# Designing an antibody Fv against a Streptomyces Hsp70 family protein

The target is an Hsp70 family protein from Streptomyces, possibly a single domain of it: MARAVGIDLGTTNSVVSVLEGGEPTVITNSEGARTTPSVVAFSKNGEVLVGEVAKRQAVTNVERTARSIKRHMGDHDWRFPEHGDIDGKRYRPQEISARVLQKLKRDAEAYLGEDVTDAVITVPAYFD

The starting Fv, with each chain numbered sequentially (H: marks heavy-chain residues, L: light-chain residues, and target residues have no prefix): VH: EVQLVQSGAEVKKPGSSVKVSCKASGYTITKYRMHWVRQAPGQSLEWIGYINPGVGVKDYNQKFKNRATLTVDNPTNTAYMELSSLRSEDTAFYYCVNQRDYPLYWGQGTLVTVSS VL: DIQLTQSPSTLSASVGDRVTITCRASESLDEDQLLGFTWFQQKPGKAPKLLMYAVSNLGSGVPSRFSGSGSGTEFTLTISSLQPDDFATYYCQQGEIPGWSFGQGTKVEVK

Backbone model:
């Protein structure tokens, strides 16, 4: 049976909830936290890291770590990285945000023990 | 321009409940996080919780989880904080705080007095 | 889970003094989280007044004798030359990540 989740997709952090007994319940992610940093990192070995693990390695991987991408969602011309590339590629804000959403979906599915097919998502109003 | 106008002061007896309103104008409250914060006399500020009604997300300080209820009435663009099983230590100013832009926008505060 | 600890808890000062208040976070705040780092001024019986936001930006109508700085885990509010209107309690806040936290306050009182 497919479940729906609410995603509060913030500029620097995101929160996921599900309905339990008719009440929204904030879930914990795979790291045991109730919030997920909006950070995506491209490790040098080709792995894509999201959230707290991406944040923890940012100091040693600055040029390959994207943060606060929601500020750029309305700028069609913006690319990550702003200078250079990641293994020959530059990413649109939507592509980076998709990695955050994929992690939030996986964390919700792990919490529920079932597939998640629907989400209601919000973003900050920084683009105005 | 954003405005948050809260309901007036309340005097309550221990064991009762209070429901503080926060009417927003200048934006749509269902799109953004609305936080609630209180300050008891002579003490620091204390986060109660937040609601993002557009996606059905609510989260509470564990201290208040079983007594606080955050809701929104979309037609009136109004947020509510209800606190049940009131005790004298719940006497405080209660504030709604809009997390849309920085600096954060605060309501004017509502004094709730719980007297025995 | 970020805790904020202010020092000192109480500070006695005279008009004209340079006053520095410190706020230490239990975890490092990254540069995006600093957007929600805020200082408030509060006088008895009044609501807290926004003083500084995003670490170093003055709130509306706040005099330039107030300044803020900091990064990582340590933040300061400085009053370059204390005025009579500045005797108050000051609070720091982390207001970006849900689970907002506030410092316990620093009372600046007349010497």
């Amino acid at each position: 049976m497919a479940r729906a989740v609410g995603i509060d997709l913030g500029t620097t952090n995101s929160v996921v909830s599900v309905l339990e007994g008719g009440e929204p319940t904030v879930i914990t992610n795979s790291e045991g936290a109730r919030t997920t940093p909006s950070v995506v990192a491209f490790s040098k070995n080709g792995e894509v890291l999201v959230g707290e693990v991406a944040k923890r390695q940012a100091v040693t991987n600055v040029e390959r770590t994207a943060r606060s991408i929601k500020r750029h969602m309305g700028d069609h011309d913006w690319r990550f990285p702003e200078h250079g590339d990641i293994d020959g590629k530059r990413y649109r804000p939507q592509e980076i945000s998709a990695r955050v959403l994929q992690k939030l979906k996986r964390d919700a599915e792990a919490y529920l023990g079932e597939d998640v097919t629907d989400a209601v998502i919000t973003v900050p109003a920084y683009f105005d | 321009e954003v405005q948050l106008v809260q309901s007036g002061a309340e005097v309550k007896k221990p064991g009762s409940s209070v429901k503080v309103s926060c009417k927003a104008s200048g934006y749509t409250i269902t799109k953004y996080r609305m936080h609630w914060v209180r300050q008891a006399p002579g003490q620091s500020l204390e986060w109660i919780g937040y609601i993002n009604p557009g996606v059905g997300v609510k989260d509470y300080n564990q201290k208040f989880k079983n007594r606080a209820t955050l809701t929104v009435d979309n037609p009136t663009n109004t947020a509510y904080m209800e606190l049940s099983s009131l005790r004298s230590e719940d006497t405080a100013f209660y504030y709604c705080v809009n997390q849309r832009d920085y600096p954060l926008y605060w309501g004017q505060g509502t004094l709730v007095t719980v007297s025995s | 889970d970020i805790q904020l600890t202010q020092s000192p808890s109480t500070l006695s000062a005279s008009v004209g003094d340079r006053v520095t208040i410190t706020c230490r976070a239990s975890e490092s705040l990254d540069e995006d989280q600093l957007l929600g780092f805020t200082w408030f001024q509060q006088k008895p019986g009044k609501a807290p007044k926004l003083l500084m936001y995003a670490v170093s930006n003055l709130g509306s109508g706040v005099p330039s004798r107030f300044s803020g700085s900091g990064s990582g885990t340590e933040f300061t509010l400085t009053i370059s030359s204390l005025q009579p209107d500045d005797f108050a309690t000051y609070y720091c806040q982390q207001g970006e990540i849900p689970g907002w936290s506030f410092g316990q306050g620093t009372k600046v009182e007349v010497k």

All structures and binding effects described here are computed, not measured.

## Trial 1

Changing H:Arg33 to Ala and H:Gly54 to Met makes predicted binding far weaker than for the starting design, which remains the baseline. In CDR-H1, H:Arg33 forms a salt bridge with Asp8 and hydrogen bonds to Asn13, while H:Gly54 in CDR-H2 only grazes Val120. The variant cannot be placed reliably on the target. Losing the charge opposite Asp8 is a plausible cause, though the bulky methionine may contribute.

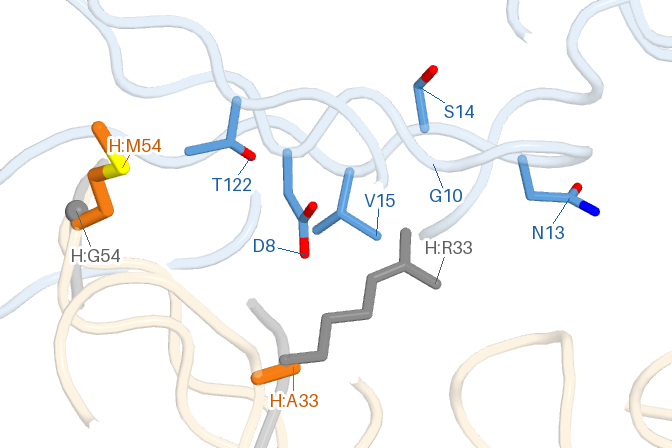
H:Arg33 to Ala and H:Gly54 to Met near Asp8, Asn13 and Thr122, with old side chains gray, new ones orange and target residues blue. Each close-up shows one of several predicted models, with close polar atoms joined by dashes; a bond that most other predictions lack is treated as absent in the text.

## Trial 2

The combination of H:Lys31 to Asp, H:Gln99 to Glu and L:Gly99 to Pro is predicted to be deleterious. H:Lys31 brushes Thr122 and Val123, and the other two, in CDR-H3 and CDR-L3, make no stable target contact. The variant's placement is uncertain, and the old contacts do little to explain the result.

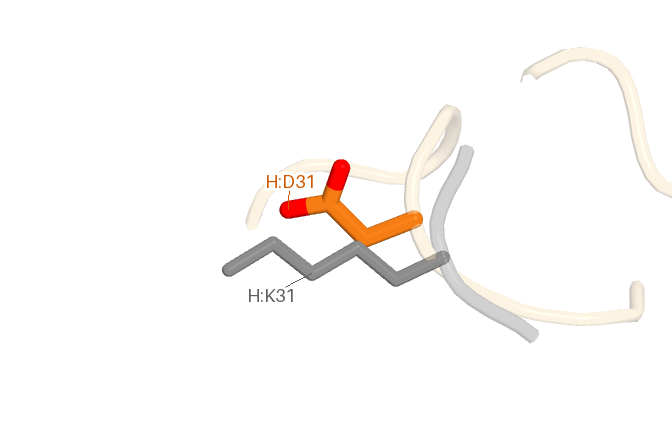
H:Lys31 to Asp, with no target residue near enough to draw.

## Trial 3

With H:Gly56 to Ser, H:Asp101 to Trp and L:Leu35 to Trp, the Fv is expected to be a much weaker binder. The backbone of H:Gly56 hydrogen bonds to Ser17, H:Asp101 has no lasting contact, and L:Leu35 just reaches Arg71. No dependable complex emerges. Serine might disturb a backbone shape that suits glycine, or the tryptophans might not fit.

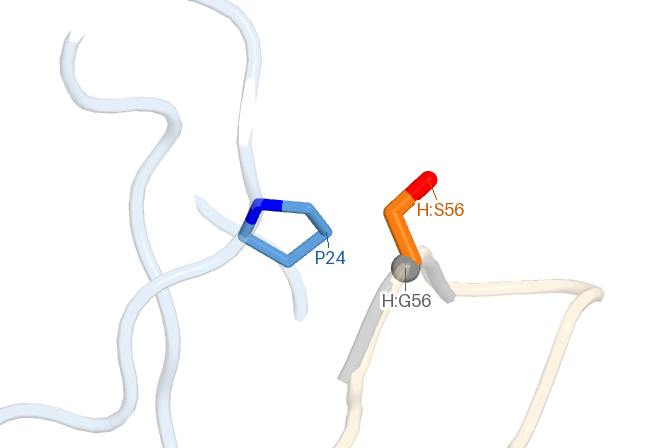
H:Gly56 to Ser beside Pro24.

## Trial 4

Replacing H:Leu104 with His and L:Pro98 with Ile gives a predicted gain, and this variant becomes the baseline. In CDR-L3, proline rests against Thr35 alone, whereas isoleucine also reaches Val15 and Arg34. Position H:104 stays off the target.

Elsewhere, L:Leu35 meets Thr12, L:Glu96 meets Gly10, H:Val57 trades Val15 for Gly6, and H:Arg33 loses its hydrogen bonds to Asn13. Broader nonpolar packing by the branched isoleucine is the likeliest benefit, although the two replacements are not tested separately.

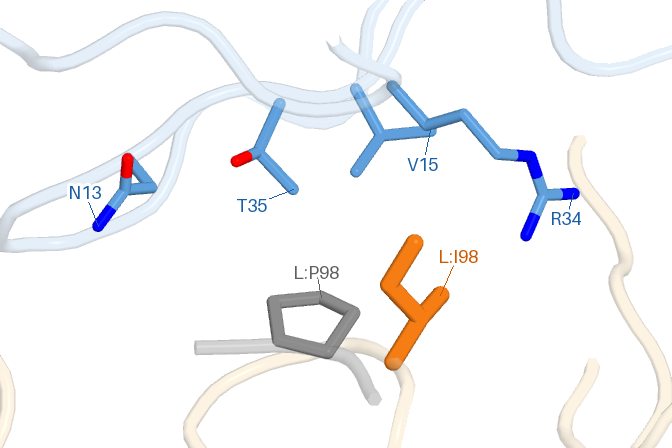
L:Pro98 to Ile with Asn13, Val15, Arg34 and Thr35.

## Trial 5

H:Tyr32 to Phe together with H:Arg33 to Gly ranks far worse. In the baseline, H:Tyr32 has no persistent target contact, while H:Arg33 lies against Asp8 and pairs with its charge. The variant finds no convincing position. As in trial 1, a large predicted loss accompanies removal of the arginine, suggesting that Asp8 needs its positive partner.

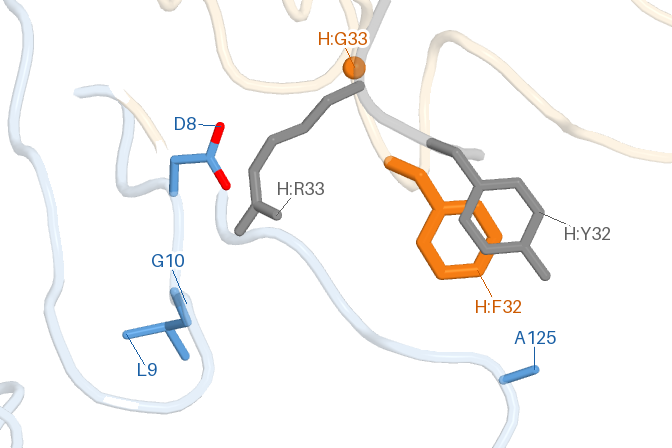
H:Arg33 to Gly and H:Tyr32 to Phe near Asp8, Leu9, Gly10 and Ala125.

## Trial 6

Predicted binding is much weaker with H:Val57 to Ile, H:Tyr102 to Phe and L:Ile98 to Pro. H:Val57 sits against Gly6 and Ser17; the longer isoleucine keeps Ser17 but shifts to Asp8 and Val15. H:Phe102 skims Arg71, where tyrosine had no regular contact. The restored proline gives up Val15 and Arg34, keeping only Thr35.

H:Arg33 and L:Glu96 gain hydrogen bonds to Asn13, but the H:Tyr50 hydrogen bond to Asp8 disappears, as do the salt bridges from H:Lys58 to Glu23 and L:Glu31 to Arg67. Reduced CDR-L3 packing and a displaced CDR-H2 could both be responsible.

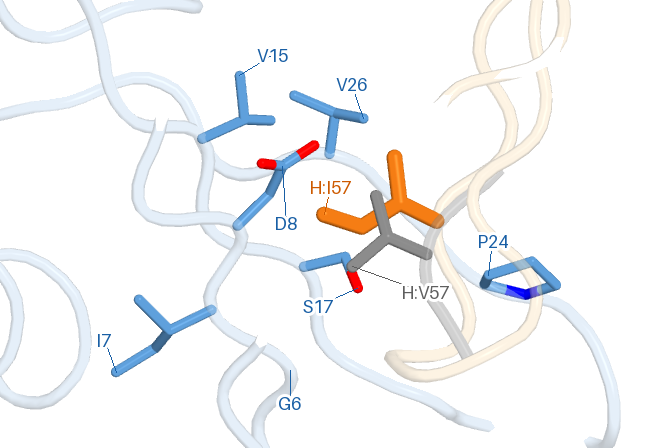
H:Val57 to Ile among Gly6, Asp8, Val15 and Ser17.

## Trial 7

Changing H:Asp59 to Arg and L:Asp32 to Thr brings a large predicted loss. H:Asp59 lies against Val26 and forms a salt bridge with Arg34. L:Asp32, in CDR-L1, touches Thr12 and pairs with Lys55 and Arg67. The variant's binding geometry is unresolved, but it removes negative charge from two positive sites, and the new arginine would probably repel Arg34.

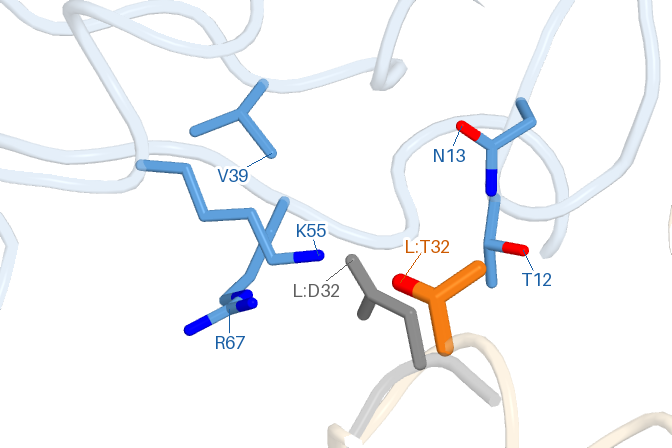
L:Asp32 to Thr, laid onto the baseline's pose, near Thr12, Lys55 and Arg67.

## Trial 8

A variant carrying H:Val57 to Ala, H:Asp59 to Asn and L:Ile97 to Leu ranks much worse, and its position on the target is unclear. Alanine offers less surface to Gly6 and Ser17, asparagine cannot form the salt bridge to Arg34, and leucine moves the branch point of a side chain that fits against Asp8 and Val15. These changes look conservative, yet any of them could loosen a close fit.

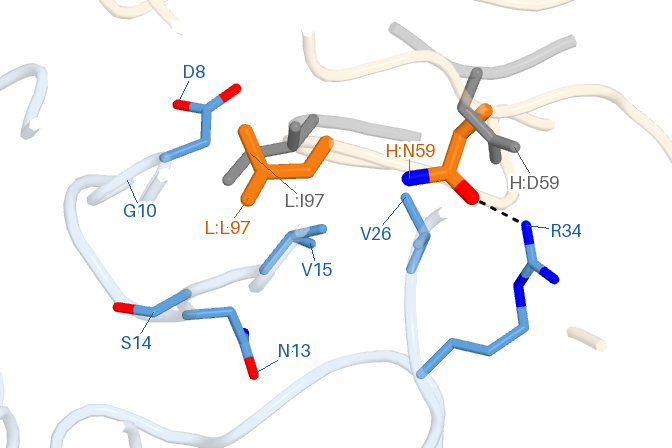
L:Ile97 to Leu and H:Asp59 to Asn near Asp8, Val15, Val26 and Arg34.

## Trial 9

H:Val55 to Ile with H:Val57 to Phe is predicted to be strongly deleterious. These CDR-H2 valines cover neighboring patches, H:Val55 on Val120, Ile121 and Thr122, and H:Val57 on Gly6 and Ser17. No trustworthy arrangement is found for the variant. Both replacements remain hydrophobic but add volume, so crowding is a reasonable guess.

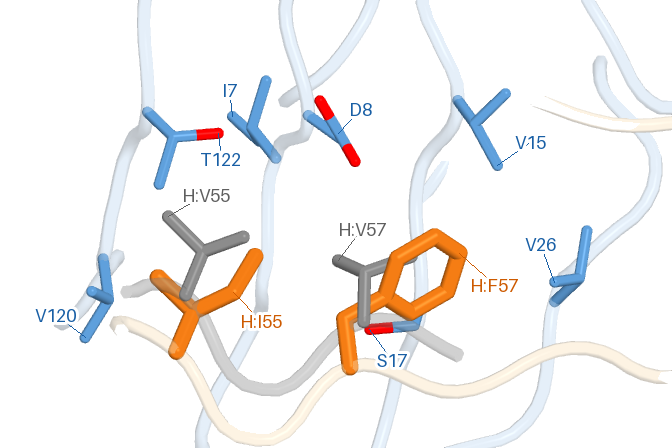
H:Val57 to Phe and H:Val55 to Ile near Ile7, Ser17, Val120 and Thr122.

## Trial 10

With H:Pro103 to Ile and L:Leu34 to Ala, predicted binding is stronger, and both are carried forward. Neither position, in CDR-H3 and CDR-L1 respectively, holds a target contact before or after. The neighboring H:Tyr102 now settles against Thr11, so the benefit may come indirectly from a change in loop shape.

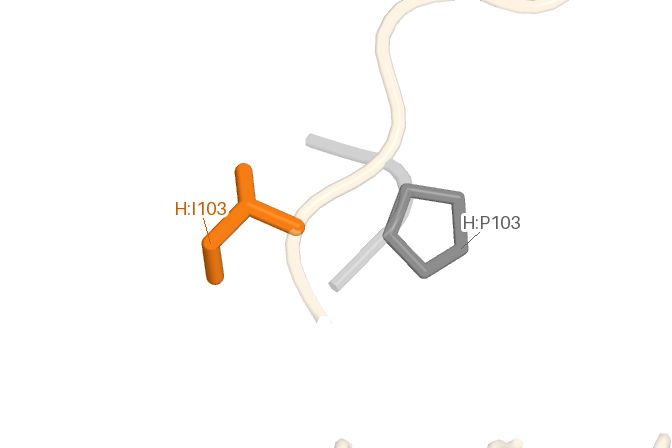
H:Pro103 to Ile, with no target residue close enough to show.

## Trial 11

Replacing H:Val57 with Asn and H:Lys58 with His yields a design expected to be a far weaker binder. The valine contacts Gly6 and Ser17, while the lysine rests on Pro24 and forms a salt bridge with Glu23. The new complex is too uncertain to interpret. Asparagine puts a polar amide in place of a nonpolar contact, and mostly neutral histidine is a poor partner for glutamate, so either may matter.

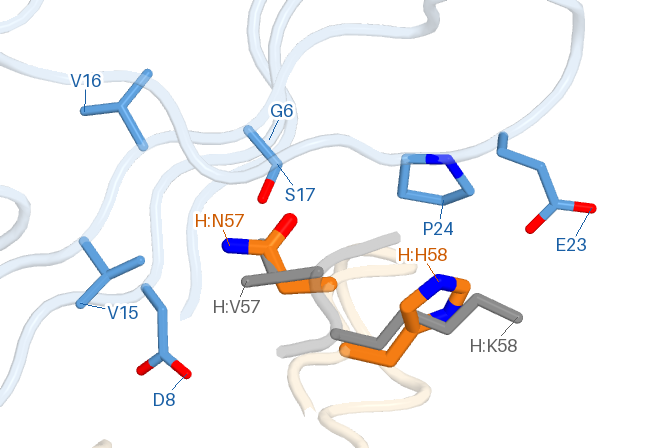
H:Val57 to Asn and H:Lys58 to His near Gly6, Ser17, Glu23 and Pro24.

## Trial 12

H:Tyr102 to Phe plus L:Gly99 to Asp is predicted to be beneficial, giving a new baseline. Phenylalanine keeps the tyrosine's contact with Thr11, so the hydroxyl appears dispensable. L:Asp99 forms a salt bridge with Arg34 where glycine had no stable contact. This added charge pairing, alongside H:Asp59, is the more evident explanation, although it is not isolated.

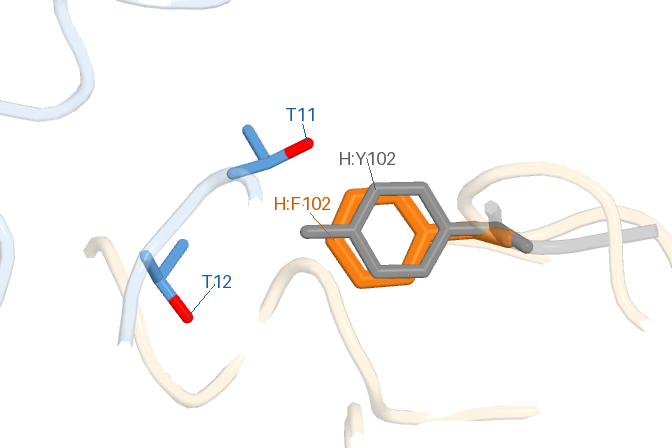
H:Tyr102 to Phe beside Thr11 and Thr12.

## Trial 13

Together, H:Gly54 to His, H:Lys58 to Val and L:Asp32 to Thr are predicted to be about neutral, and the baseline stays. Where glycine grazed Val120, histidine lies against Pro124 and hydrogen bonds to the backbone of Val123 and Ala125. H:Val58 keeps Pro24 but loses the Glu23 salt bridge. L:Thr32 keeps Thr12 but gives up the Arg67 salt bridge and a hydrogen bond to Ser68.

H:Asp101 also gains a salt bridge with Lys70, while H:Val55 leaves Val120 and Ile121. Gains and losses may cancel. Since L:Thr32 is tolerated here, H:Arg59 becomes the stronger suspect in trial 7.

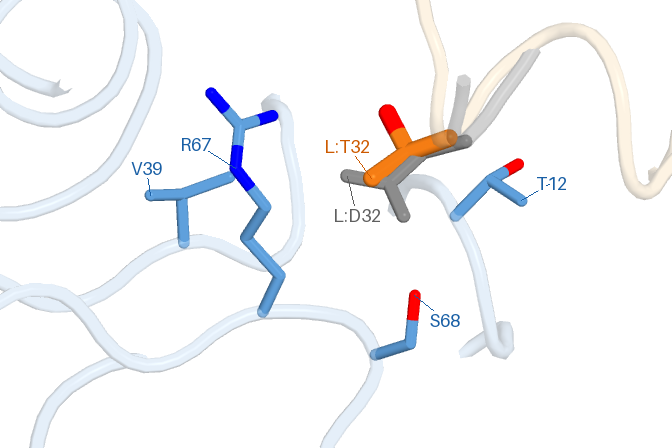
L:Asp32 to Thr with Thr12, Val39, Arg67 and Ser68.

## Trial 14

A large predicted loss follows H:Tyr50 to Asn and H:Asp59 to Glu. The tyrosine in CDR-H2 hydrogen bonds to Asp8, which the shorter asparagine hardly reaches. Glutamate keeps the Val26 contact but loses the Arg34 salt bridge and brings its negative charge close to Asp8.

H:Lys58 also loses Glu23 and Pro24, and L:Asp32 stops packing against Arg67, while H:Asp101 gains a hydrogen bond to Thr11 and L:Ile97 reaches Gly10. Side-chain length seems to matter here even when charge is preserved.

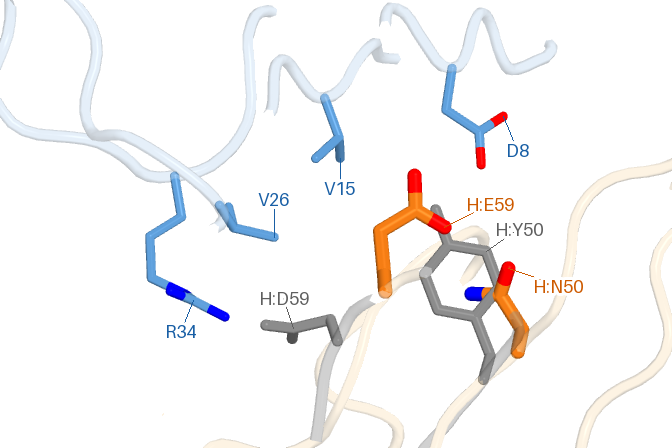
H:Asp59 to Glu and H:Tyr50 to Asn with Asp8, Val15, Val26 and Arg34.

## Trial 15

The pairing of H:Gly54 to Phe and L:Ile98 to Glu ranks far worse. Phenylalanine makes fuller contact with Val120 than glycine does. Glutamate retains Thr35 but loses Val15 and Arg34, forming no salt bridge with the arginine.

New contacts appear from H:Val55 to Gly6, H:Asp101 to Lys70 and L:Ile97 to Gly10, while those from L:Asp30 to Lys55, L:Glu96 to Asn13 and L:Ile97 to Ser14 are lost. As in trial 6, position L:98 seems to need nonpolar reach, though the phenylalanine may share the blame.

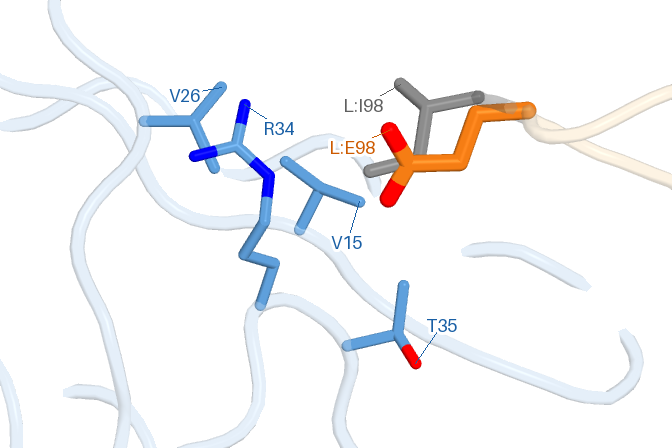
L:Ile98 to Glu near Val15, Val26, Arg34 and Thr35.

## Trial 16

Changing H:Val55 to Met and H:Val57 to Phe makes predicted binding much weaker. H:Val55 covers Ile7, Val120, Ile121 and Thr122, but methionine keeps only Val120. H:Phe57 holds Gly6, leaves Ser17 and spreads onto Ile7, Val120 and Thr122.

H:Lys58 loses Pro24, while H:Asn52 gains Thr122, H:Asp101 gains Thr11 and L:Ile97 gains Gly10. The ring appears to take over its neighbor's space and shift the loop, consistent with the crowding suspected in trial 9.

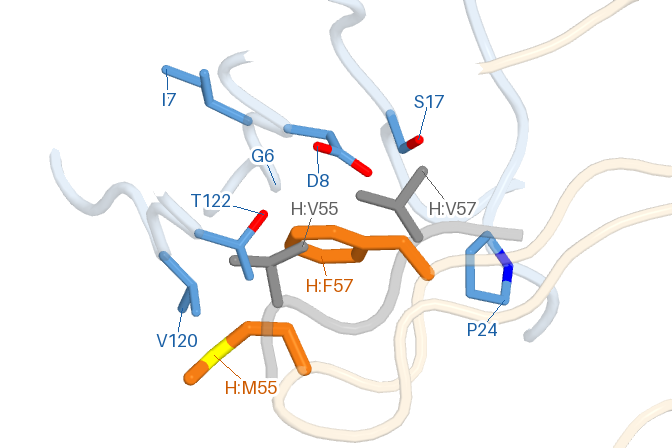
H:Val57 to Phe and H:Val55 to Met among Gly6, Ile7, Ser17, Val120 and Thr122.

## Trial 17

H:Tyr32 to Arg, H:Arg100 to Glu and L:Gly36 to Ala produce a predicted gain, and all three enter the baseline. None of these positions, in CDR-H1, CDR-H3 and CDR-L1, contacts the target consistently before or after. H:Asp101 gains a hydrogen bond to Thr11, but that bond also appears in trials 14 and 16, so the contacts alone do not explain the result.

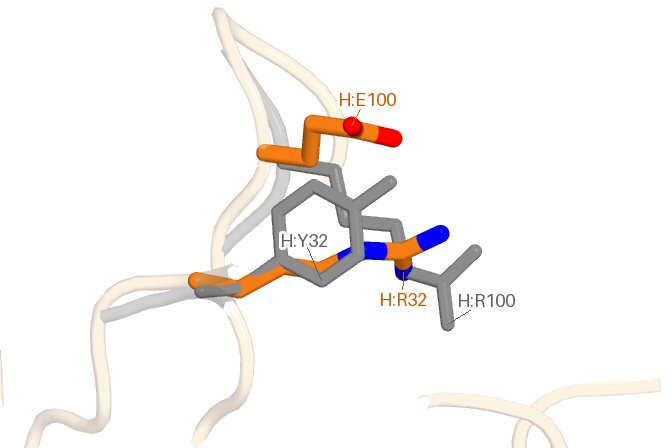
H:Tyr32 to Arg and H:Arg100 to Glu, with no target residue within drawing range.

## The final design and what the target wants

The best design combines the replacements from trials 4, 10, 12 and 17. It is expected to be a much stronger binder than the start, and its interface is predicted with confidence.

Final sequence: VH: EVQLVQSGAEVKKPGSSVKVSCKASGYTITKRRMHWVRQAPGQSLEWIGYINPGVGVKDYNQKFKNRATLTVDNPTNTAYMELSSLRSEDTAFYYCVNQEDFIHYWGQGTLVTVSS VL: DIQLTQSPSTLSASVGDRVTITCRASESLDEDQALAFTWFQQKPGKAPKLLMYAVSNLGSGVPSRFSGSGSGTEFTLTISSLQPDDFATYYCQQGEIIDWSFGQGTKVEVK

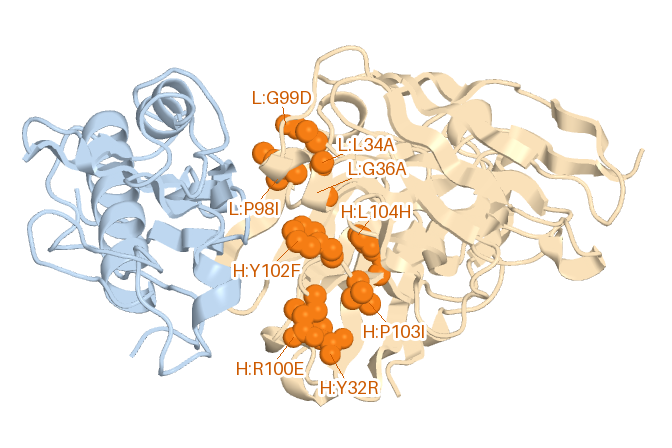
The whole final complex, with the target pale blue, the binder pale orange and side chains that differ from the start as orange spheres.

The predictions favor surrounding Asp8 with a positive charge at H:Arg33, despite its proximity to Lys70, and hydrogen bond donors at H:Tyr50 and H:Asn52. Along the neighboring strands, they favor compact residues at H:Val55, H:Gly56 and H:Val57. Branched hydrophobic side chains at L:Ile97 and L:Ile98 cover Val15 and its surroundings.

Arg34 suits short acidic partners at H:Asp59 and L:Asp99, and the acidic run from L:Asp30 to L:Asp32 faces Lys55, Arg67 and Ser68. L:Glu96 hydrogen bonds to the backbone from Thr11 to Asn13, while H:Asp101 and H:Phe102 also engage Thr11. The charges at H:Lys58 and L:Asp32 look more negotiable, and changes beside the contact residues can help, probably indirectly.

Because every trial combines replacements, each single-position preference is an inference. On that basis, the predictions argue against removing H:Arg33, shortening H:Tyr50, enlarging H:Val55, replacing H:Val57, changing the charge or length of H:Asp59, or putting proline or an acid at L:98.